Student: The target is a MarR transcriptional regulator with this sequence: MAGAKHSLMKTILPIELIRRLDPSDSLSASTVLMLLYIMQYPDSTIKKLEQVTEMTRSSASRHILVLTERGDKARARVGLGLVSTYEDAEDARVKRVKLTSKGERLLADITKIMET

The starting design is an 86-residue minibinder: MSELEKLQEEGKRRFREIMETSTLEQATDRFARFLEDVRREARRRGIDSQKVNDFLVDYTVLAKKGLRLMAASGGKLSPAALAALQ

Structure prediction before any mutation:
């Protein structure tokens, strides 16, 4: 069977960069997908992230927690410190997600890969 | 009409054209270019990036639905499928 017709390295390398940041080496594909959507759409609401990822609220919340500094303590997941949540300026009930400085540095590294 | 509203109307027309005229493979590439073009134009017009991203996420939800329908049909969207995206 023939391998990939085109190189997959532009897909592989960003995933390797993200996985390297998780000391447990057990980061789920859903957490990676959530991170990439947050990078693609900075400052999106958690509600919109639920919609675009097609995750339930509880699932989206768990994956976002893993990406924050705090982590998911209920599941013993150390936080990666890549994102933070904050209240929308116009409606305090609405939560938005942005990259931290660490998350911005990771995005810059991924961007370099995509531009090669 | 505000600059944001003008950009949204322009984007709406272009998004509809992409979904109406594209096969799956074409739509994937054209949508990626659409996102980048809207962001570039928003920066040029000085439109707040948060507001731009809010409506681009909405288009991404719709694009995923459209791409899924194209994959299921093996071709361009039917008129019924196009109506379902609205």
């Amino acid at each position: 069977m023939a391998g990939a017709k085109h190189s997959l390295m532009k897909t592989i390398l960003p995933i390797e960069l993200i996985r390297r940041l998780d000391p447990s080496d057990s980061l789920s594909a859903s957490t990676v997908l959530m991170l990439l959507y947050i990078m693609q759409y900075p400052d999106s609401t958690i509600k919109k992230l639920e919609q675009v990822t097609e995750m339930t609220r509880s699932s989206a919340s768990r994956h976002i927690l893993v990406l924050t500094e705090r982590g998911d303590k209920a599941r013993a997941r150390v936080g990666l410190g890549l994102v933070s949540t904050y209240e929308d300026a116009e409606d305090a009930r609405v939560k938005r997600v942005k990259l931290t400085s660490k998350g911005e540095r990771l995005l810059a590294d991924i961007t370099k890969i995509m531009e090669t | 009409m505000s600059e944001l509203e003008k950009l949204q109307e322009e984007g709406k027309r272009r998004f509809r054209e992409i979904m109406e005229t594209s096969t799956l493979e074409q739509a994937t590439d054209r949508f990626a270019r659409f996102l980048e073009d809207v962001r570039r134009e928003a920066r040029r017009r000085g439109i707040d990036s948060q507001k731009v991203n809010d409506f681009l996420v909405d288009y991404t939800v719709l694009a995923k639905k459209g791409l899924r329908l194209m994959a299921a049909s093996g071709g361009k969207l039917s008129p019924a499928a196009l109506a379902a995206l609205q």

Where do they meet?

Tutor: Every structure and binding effect we discuss is predicted by computation, not measured. The site centers on target Tyr41, in a loop, and Val52, in a helix, with the target's charged Lys48, Glu54 and Arg96 around them. The binder lays its third helix across this patch, and its second helix contributes Arg39. Each step edits the parent, meaning the best binder so far, and is judged against it.

Student: What happens with R39Y/L56W?

Tutor: Binder Arg39 hydrogen-bonds to the backbone of target Gln40, and both it and binder Leu56 lie against target Tyr41. The pair underperforms the parent badly in silico. No reliable placement emerges, so there are no contacts to read. Two large rings may crowd the tyrosine, but this step cannot separate their effects.

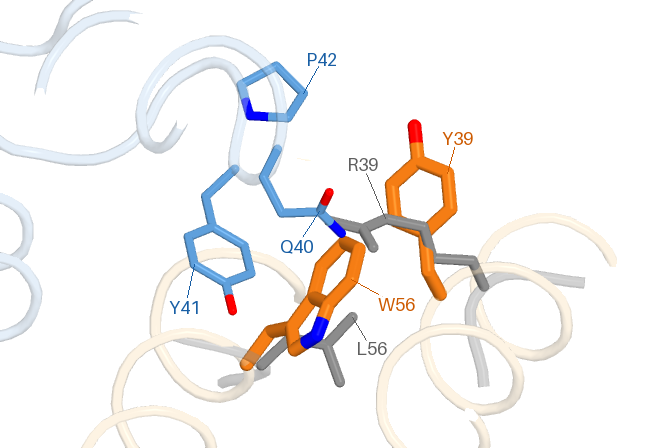
Binder edits L56W and R39Y by target Gln40, Tyr41 and Pro42, with old side chains gray, new ones orange and target residues blue. In every panel, a dashed line is a polar contact in that particular model; the text counts only contacts that most of the models share.

Student: What about D54Y?

Tutor: Binder Asp54, on the third helix, forms a salt bridge with target Arg96. In silico, the edit underperforms. The tyrosine rests on target Lys48, but the bridge is gone, as are the hydrogen bonds from binder Gln50 and Asn53 and the contact from binder Leu56. Lost charge, added bulk or both could be responsible.

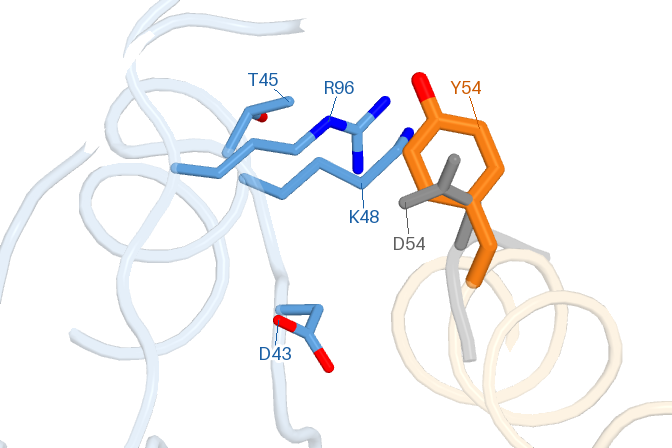
D54Y among target Asp43, Thr45, Lys48 and Arg96.

Student: How does R39E/D54L/K64L fare?

Tutor: Besides binder Arg39 and Asp54, this replaces Lys64 on the third helix, which hydrogen-bonds to the backbone of target Val52 and pairs with target Glu54. It underperforms by a wide margin, and its position on the target is uncertain. Removing polar anchors all along the site probably costs too much, though no single edit can be blamed.

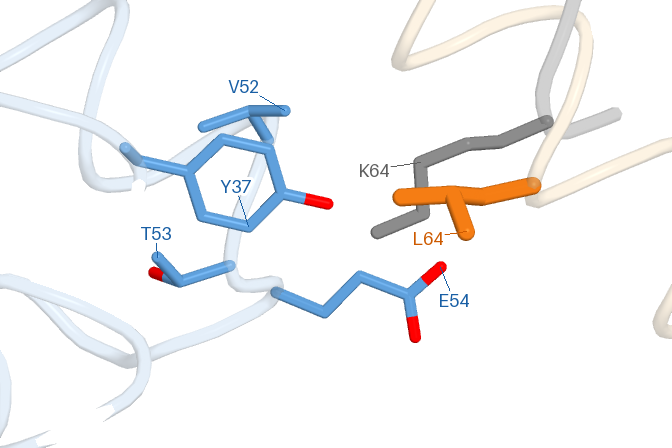
K64L near target Tyr37, Val52, Thr53 and Glu54.

Student: And D54L alone?

Tutor: This again replaces the aspartate paired with target Arg96, and it underperforms the parent. Leucine only grazes target Thr45, Lys48 and Arg96, and binder Gln50 loses its hydrogen bond. Since both an aromatic and an aliphatic replacement fall short, negative charge seems to be what suits this basic corner.

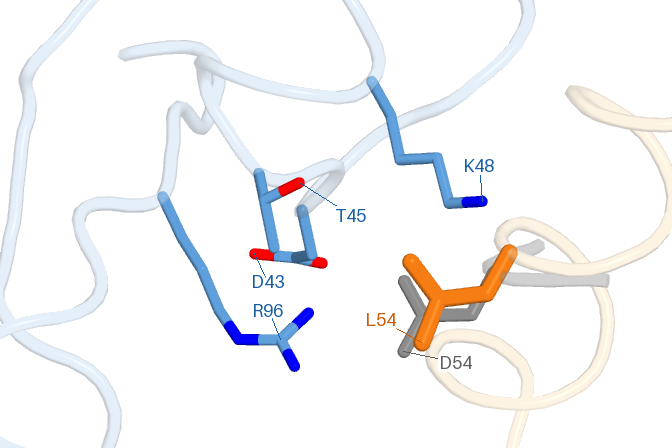
D54L with target Asp43, Thr45, Lys48 and Arg96.

Student: What does Q50W do?

Tutor: Binder Gln50, on the third helix, touches target Asp43 and Arg96 and hydrogen-bonds to the latter. The variant comes out about level, so the parent stays. Tryptophan touches the same two residues without the hydrogen bond. Either that bond matters little or the ring's packing makes up for it.

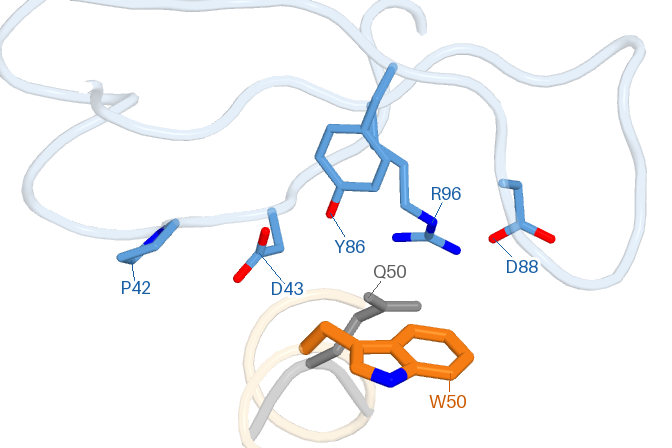
Q50W beside target Pro42, Asp43 and Arg96.

Student: How about L56F?

Tutor: Binder Leu56 reaches from the third helix to target Tyr41. Phenylalanine there underperforms in silico. It still meets the tyrosine, while binder Asn53 gains contact with target Pro42 and binder Gln50 loses its bond to target Arg96. The ring may nudge the helix, but the contacts give no clear explanation.

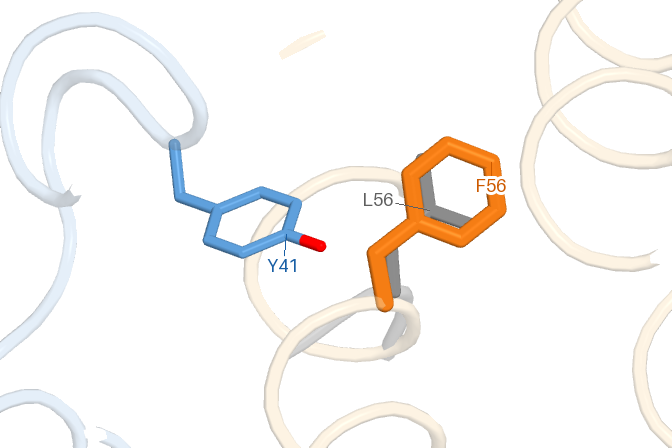
L56F next to target Tyr41.

Student: What comes of L62E/S78G?

Tutor: Neither binder Leu62, in the third helix, nor binder Ser78, in a loop, keeps a lasting contact with the target. The result is essentially unchanged, and the edits are not kept. The new residues also stay clear of the target, which probably explains the indifference.

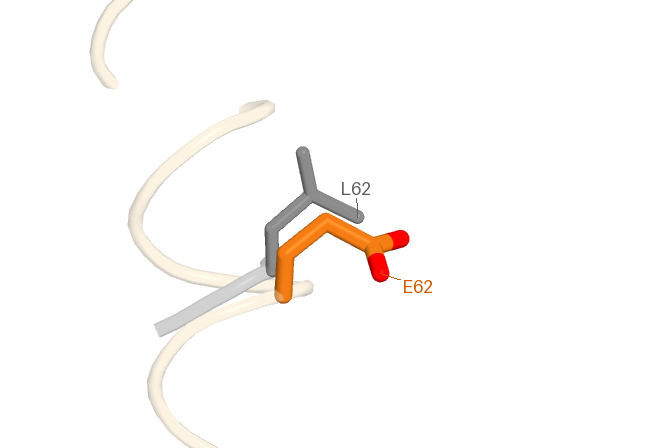
L62E, with no target residue near enough to draw.

Student: And R39F?

Tutor: Binder Arg39 bonds to the backbone of target Gln40 and leans on target Tyr41. This edit underperforms the parent. Phenylalanine finds no stable partner, and binder Thr60 stops packing against the tyrosine. A phenyl ring cannot donate arginine's hydrogen bond and apparently offers nothing in exchange.

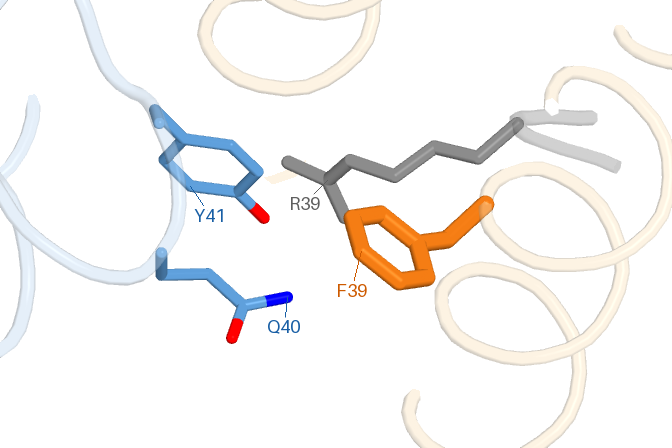
R39F near target Gln40 and Tyr41.

Student: What about R39K?

Tutor: The same contacts with target Gln40 and Tyr41 are at stake. Lysine roughly matches the parent in silico, and arginine stays. The backbone hydrogen bond survives, and although lysine does not lie against the tyrosine, binder Leu35 now does. Taken with R39F, this suggests the position needs a long, positively charged donor.

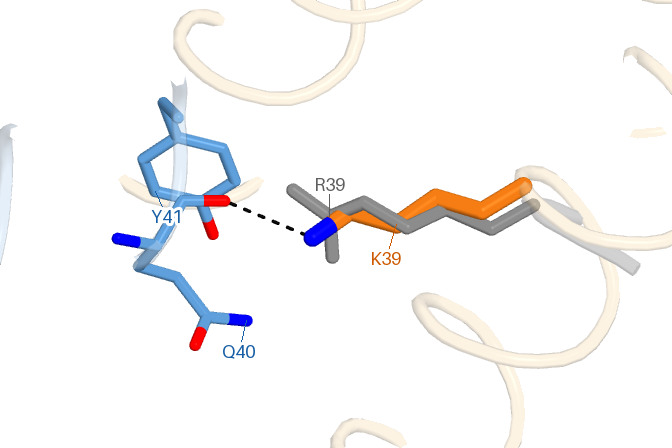
R39K near target Gln40 and Tyr41.

Student: How does L56M do?

Tutor: Binder Leu56 has target Tyr41 as its partner, and the change to methionine underperforms. That contact persists, while binder Gln50 again loses its bond to target Arg96, a loss that Q50W tolerates. Leucine's branched shape may simply fit better than a flexible chain or a ring.

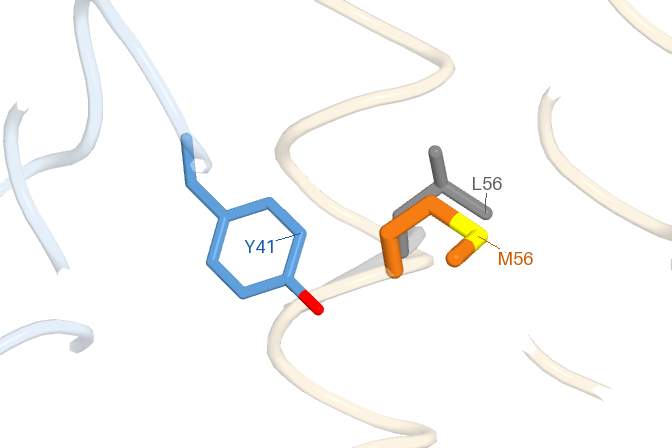
L56M next to target Tyr41.

Student: What is the effect of V57S?

Tutor: Binder Val57, on the third helix, nestles among target Tyr41, Lys48 and Val52. In silico, serine underperforms it. Only the tyrosine contact remains, so a small polar side chain probably leaves this largely nonpolar patch poorly covered.

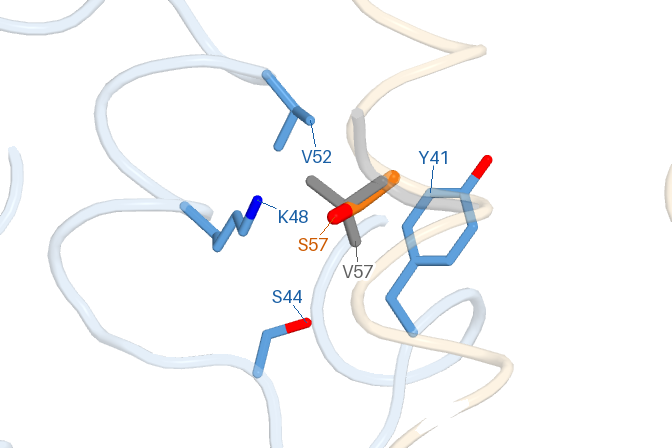
V57S among target Tyr41, Ser44, Lys48 and Val52.

Student: And V57I?

Tutor: This replaces the same valine against target Tyr41, Lys48 and Val52. It outperforms in silico and becomes the parent. Isoleucine keeps those partners, and its extra carbon likely fills the space between them more fully. Even a lysine offers nonpolar surface along its stem.

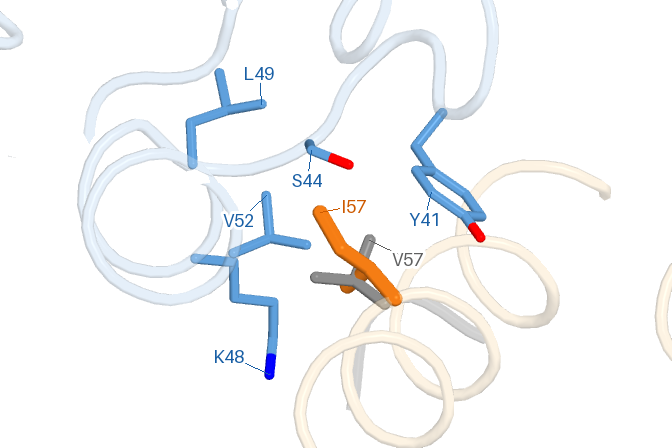
V57I among target Tyr41, Lys48, Leu49 and Val52.

Student: What happens with L35K/R68K?

Tutor: Binder Leu35, on the second helix, just brushes target Gln40 and Tyr41, while binder Arg68, on the third, forms a salt bridge with target Glu54. The variant underperforms heavily, with no dependable bound arrangement. Lysine at 35 might put charge in a partly buried spot, or lysine at 68 might bridge less well; the step cannot tell which.

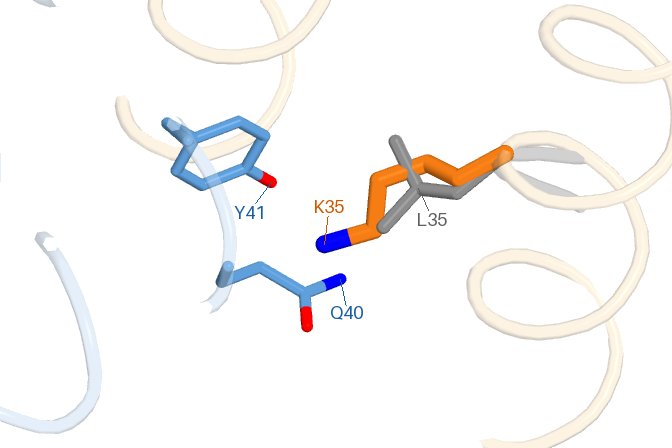
L35K by target Gln40 and Tyr41, with the variant overlaid on the parent's pose.

Student: How about Q26T/Q50A/S73G?

Tutor: Binder Gln50 touches target Asp43 and Arg96, whereas binder Gln26 and Ser73, on the second and third helices, have no regular partner on the target. Together the edits outperform the parent, and all are carried forward. Binder Ala50 keeps only the contact with target Asp43, and the other two remain uninvolved. Binder Lys51 gains a salt bridge to target Glu90, and binder Asp54 a hydrogen bond to the backbone of target Thr45, though binder Arg39 slips off target Tyr41. The small alanine may let the helix settle closer, but no edit is isolated here.

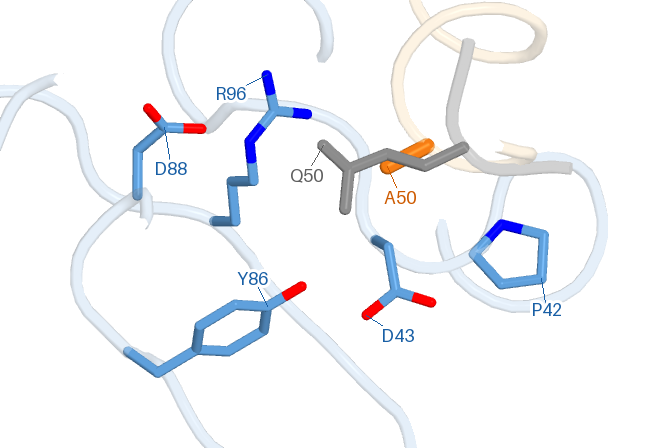
Q50A beside target Pro42, Asp43 and Arg96.

Student: What does I57L do?

Tutor: Binder Ile57 sits against target Tyr41, Lys48 and Val52. The two versions are about even in silico, so isoleucine stays. Leucine reaches the same residues, suggesting that nonpolar volume matters more here than where the chain branches.

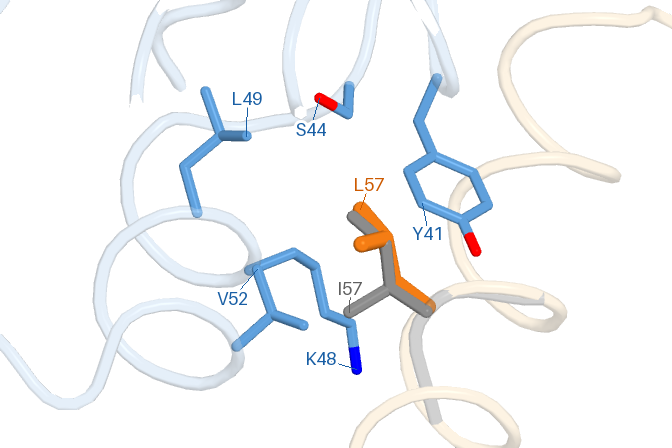
I57L among target Tyr41, Lys48, Leu49 and Val52.

Student: And L35V/R40A?

Tutor: Both lie on the binder's second helix, where Leu35 skims target Gln40 and Tyr41, and the binder's Arg40 holds no contact with the target. This pair outperforms in silico and gives the new parent. The valine still only skims those residues and the alanine has no partner, so the contacts do not explain the gain.

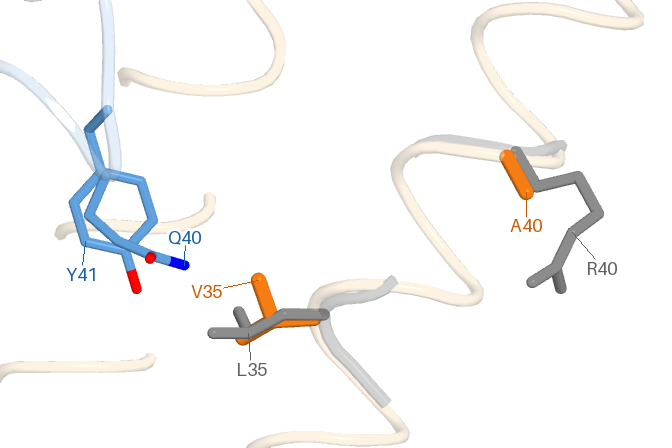
L35V and R40A near target Gln40 and Tyr41.

Student: What comes of N53V/K64L?

Tutor: Binder Asn53, on the third helix, lies against target Tyr41 and hydrogen-bonds to the backbone of target Pro42. Binder Lys64 holds target Val52 and Glu54. The variant greatly underperforms the parent. It is modelled in a different pose, with the valine on target Pro23, Val78 and Leu80, and the leucine on target Pro14, Leu17, Leu106 and Ile113. Trading directional bonds for greasy surface plausibly removes what specifies the original site.

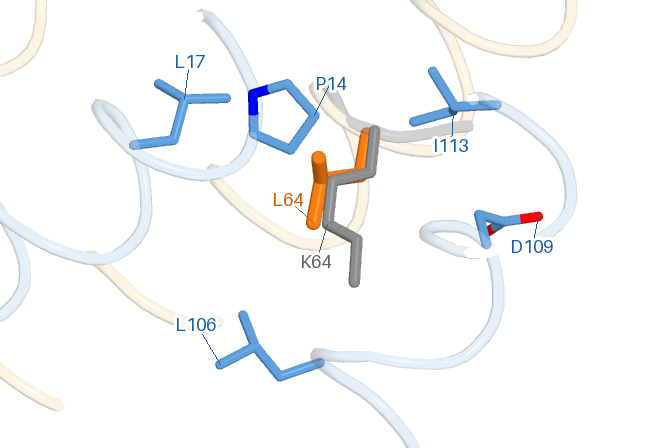
K64L by target Pro14, Leu17, Leu106 and Ile113, with the old binder overlaid on the new pose.

Student: How does K64V fare?

Tutor: Binder Lys64 supplies the backbone bond to target Val52 and a salt bridge to target Glu54. Valine underperforms in silico. It makes only glancing contact with target Tyr37, which binder Thr60 now packs against. That new packing apparently cannot replace the lysine's polar bonds.

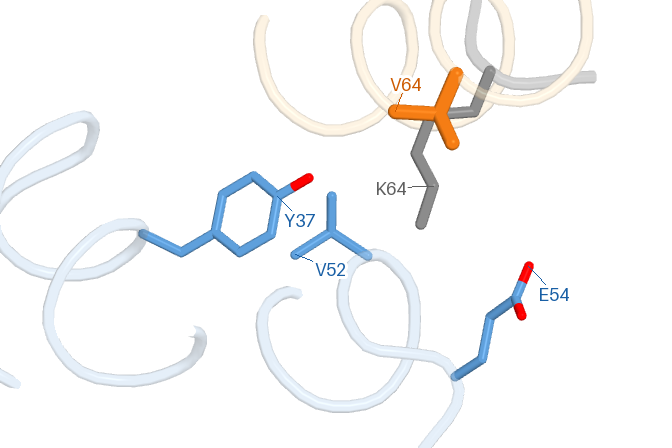
K64V near target Tyr37, Val52 and Glu54.

Student: What about L56F/I57V/R68F?

Tutor: Binder Leu56 touches target Tyr41, binder Ile57 touches target Tyr41, Lys48 and Val52, and binder Arg68 pairs with target Glu54. In silico, the combination underperforms severely. Positions 56 and 57 keep their partners, but binder Phe68 finds none. Binder Ala50 leaves target Asp43 and binder Asp54 leaves target Thr45 and Lys48, while binder Thr60 gains target Tyr37. Binder Phe56 and Val57 are each the poorer option in earlier steps, so their costs may add to that of the lost salt bridge.

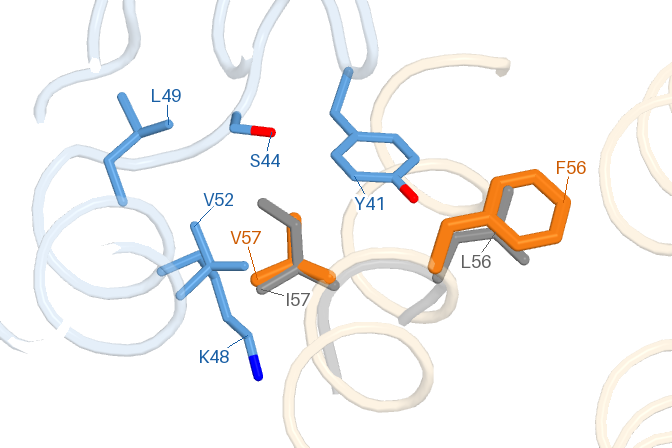
I57V and L56F with target Tyr41, Lys48 and Val52.

Student: Which design is best overall?

Tutor: The one carrying Q26T/L35V/R40A/Q50A/V57I/S73G: MSELEKLQEEGKRRFREIMETSTLETATDRFARFVEDVRAEARRRGIDSAKVNDFLIDYTVLAKKGLRLMAAGGGKLSPAALAALQ

It far outperforms the starting design in silico. Its interface is predicted with confidence and shows binder Arg39 against target Tyr41 once more.

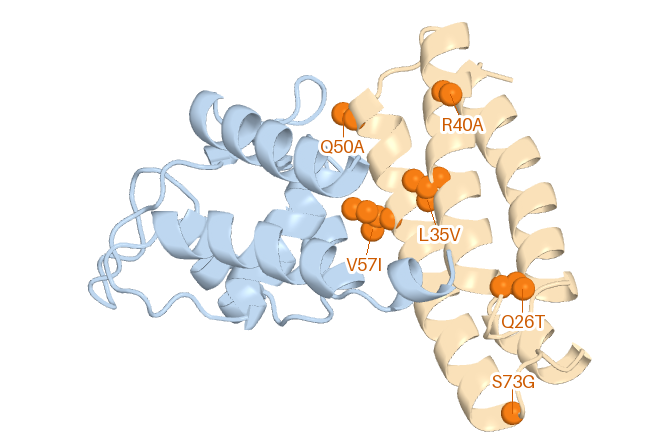
The final complex, with the target pale blue, the binder pale orange and side chains that differ from the start as orange spheres.

Student: So what does this target want from a binder?

Tutor: The predictions favor a helix that covers target Tyr41 and Val52 with medium-sized side chains: isoleucine or leucine at binder position 57, and leucine at 56. Binder Thr60 and Val61 complete that surface, though no step tests them.

Around it, they favor polar anchors: arginine or lysine at binder position 39 for the backbone of target Gln40, aspartate at 54 for target Arg96, and lysine at 64 for target Val52 and Glu54. Binder Asn53 and Arg68 look worth keeping, although they change only alongside other edits. The modelled salt bridges from binder Asp58 to target Lys48 and from binder Lys51 to target Glu90 are untested. Binder position 50 is tolerant, with alanine in the best design.

They disfavor serine at 57, phenylalanine or methionine at 56, and replacing the charged anchors with hydrophobic side chains.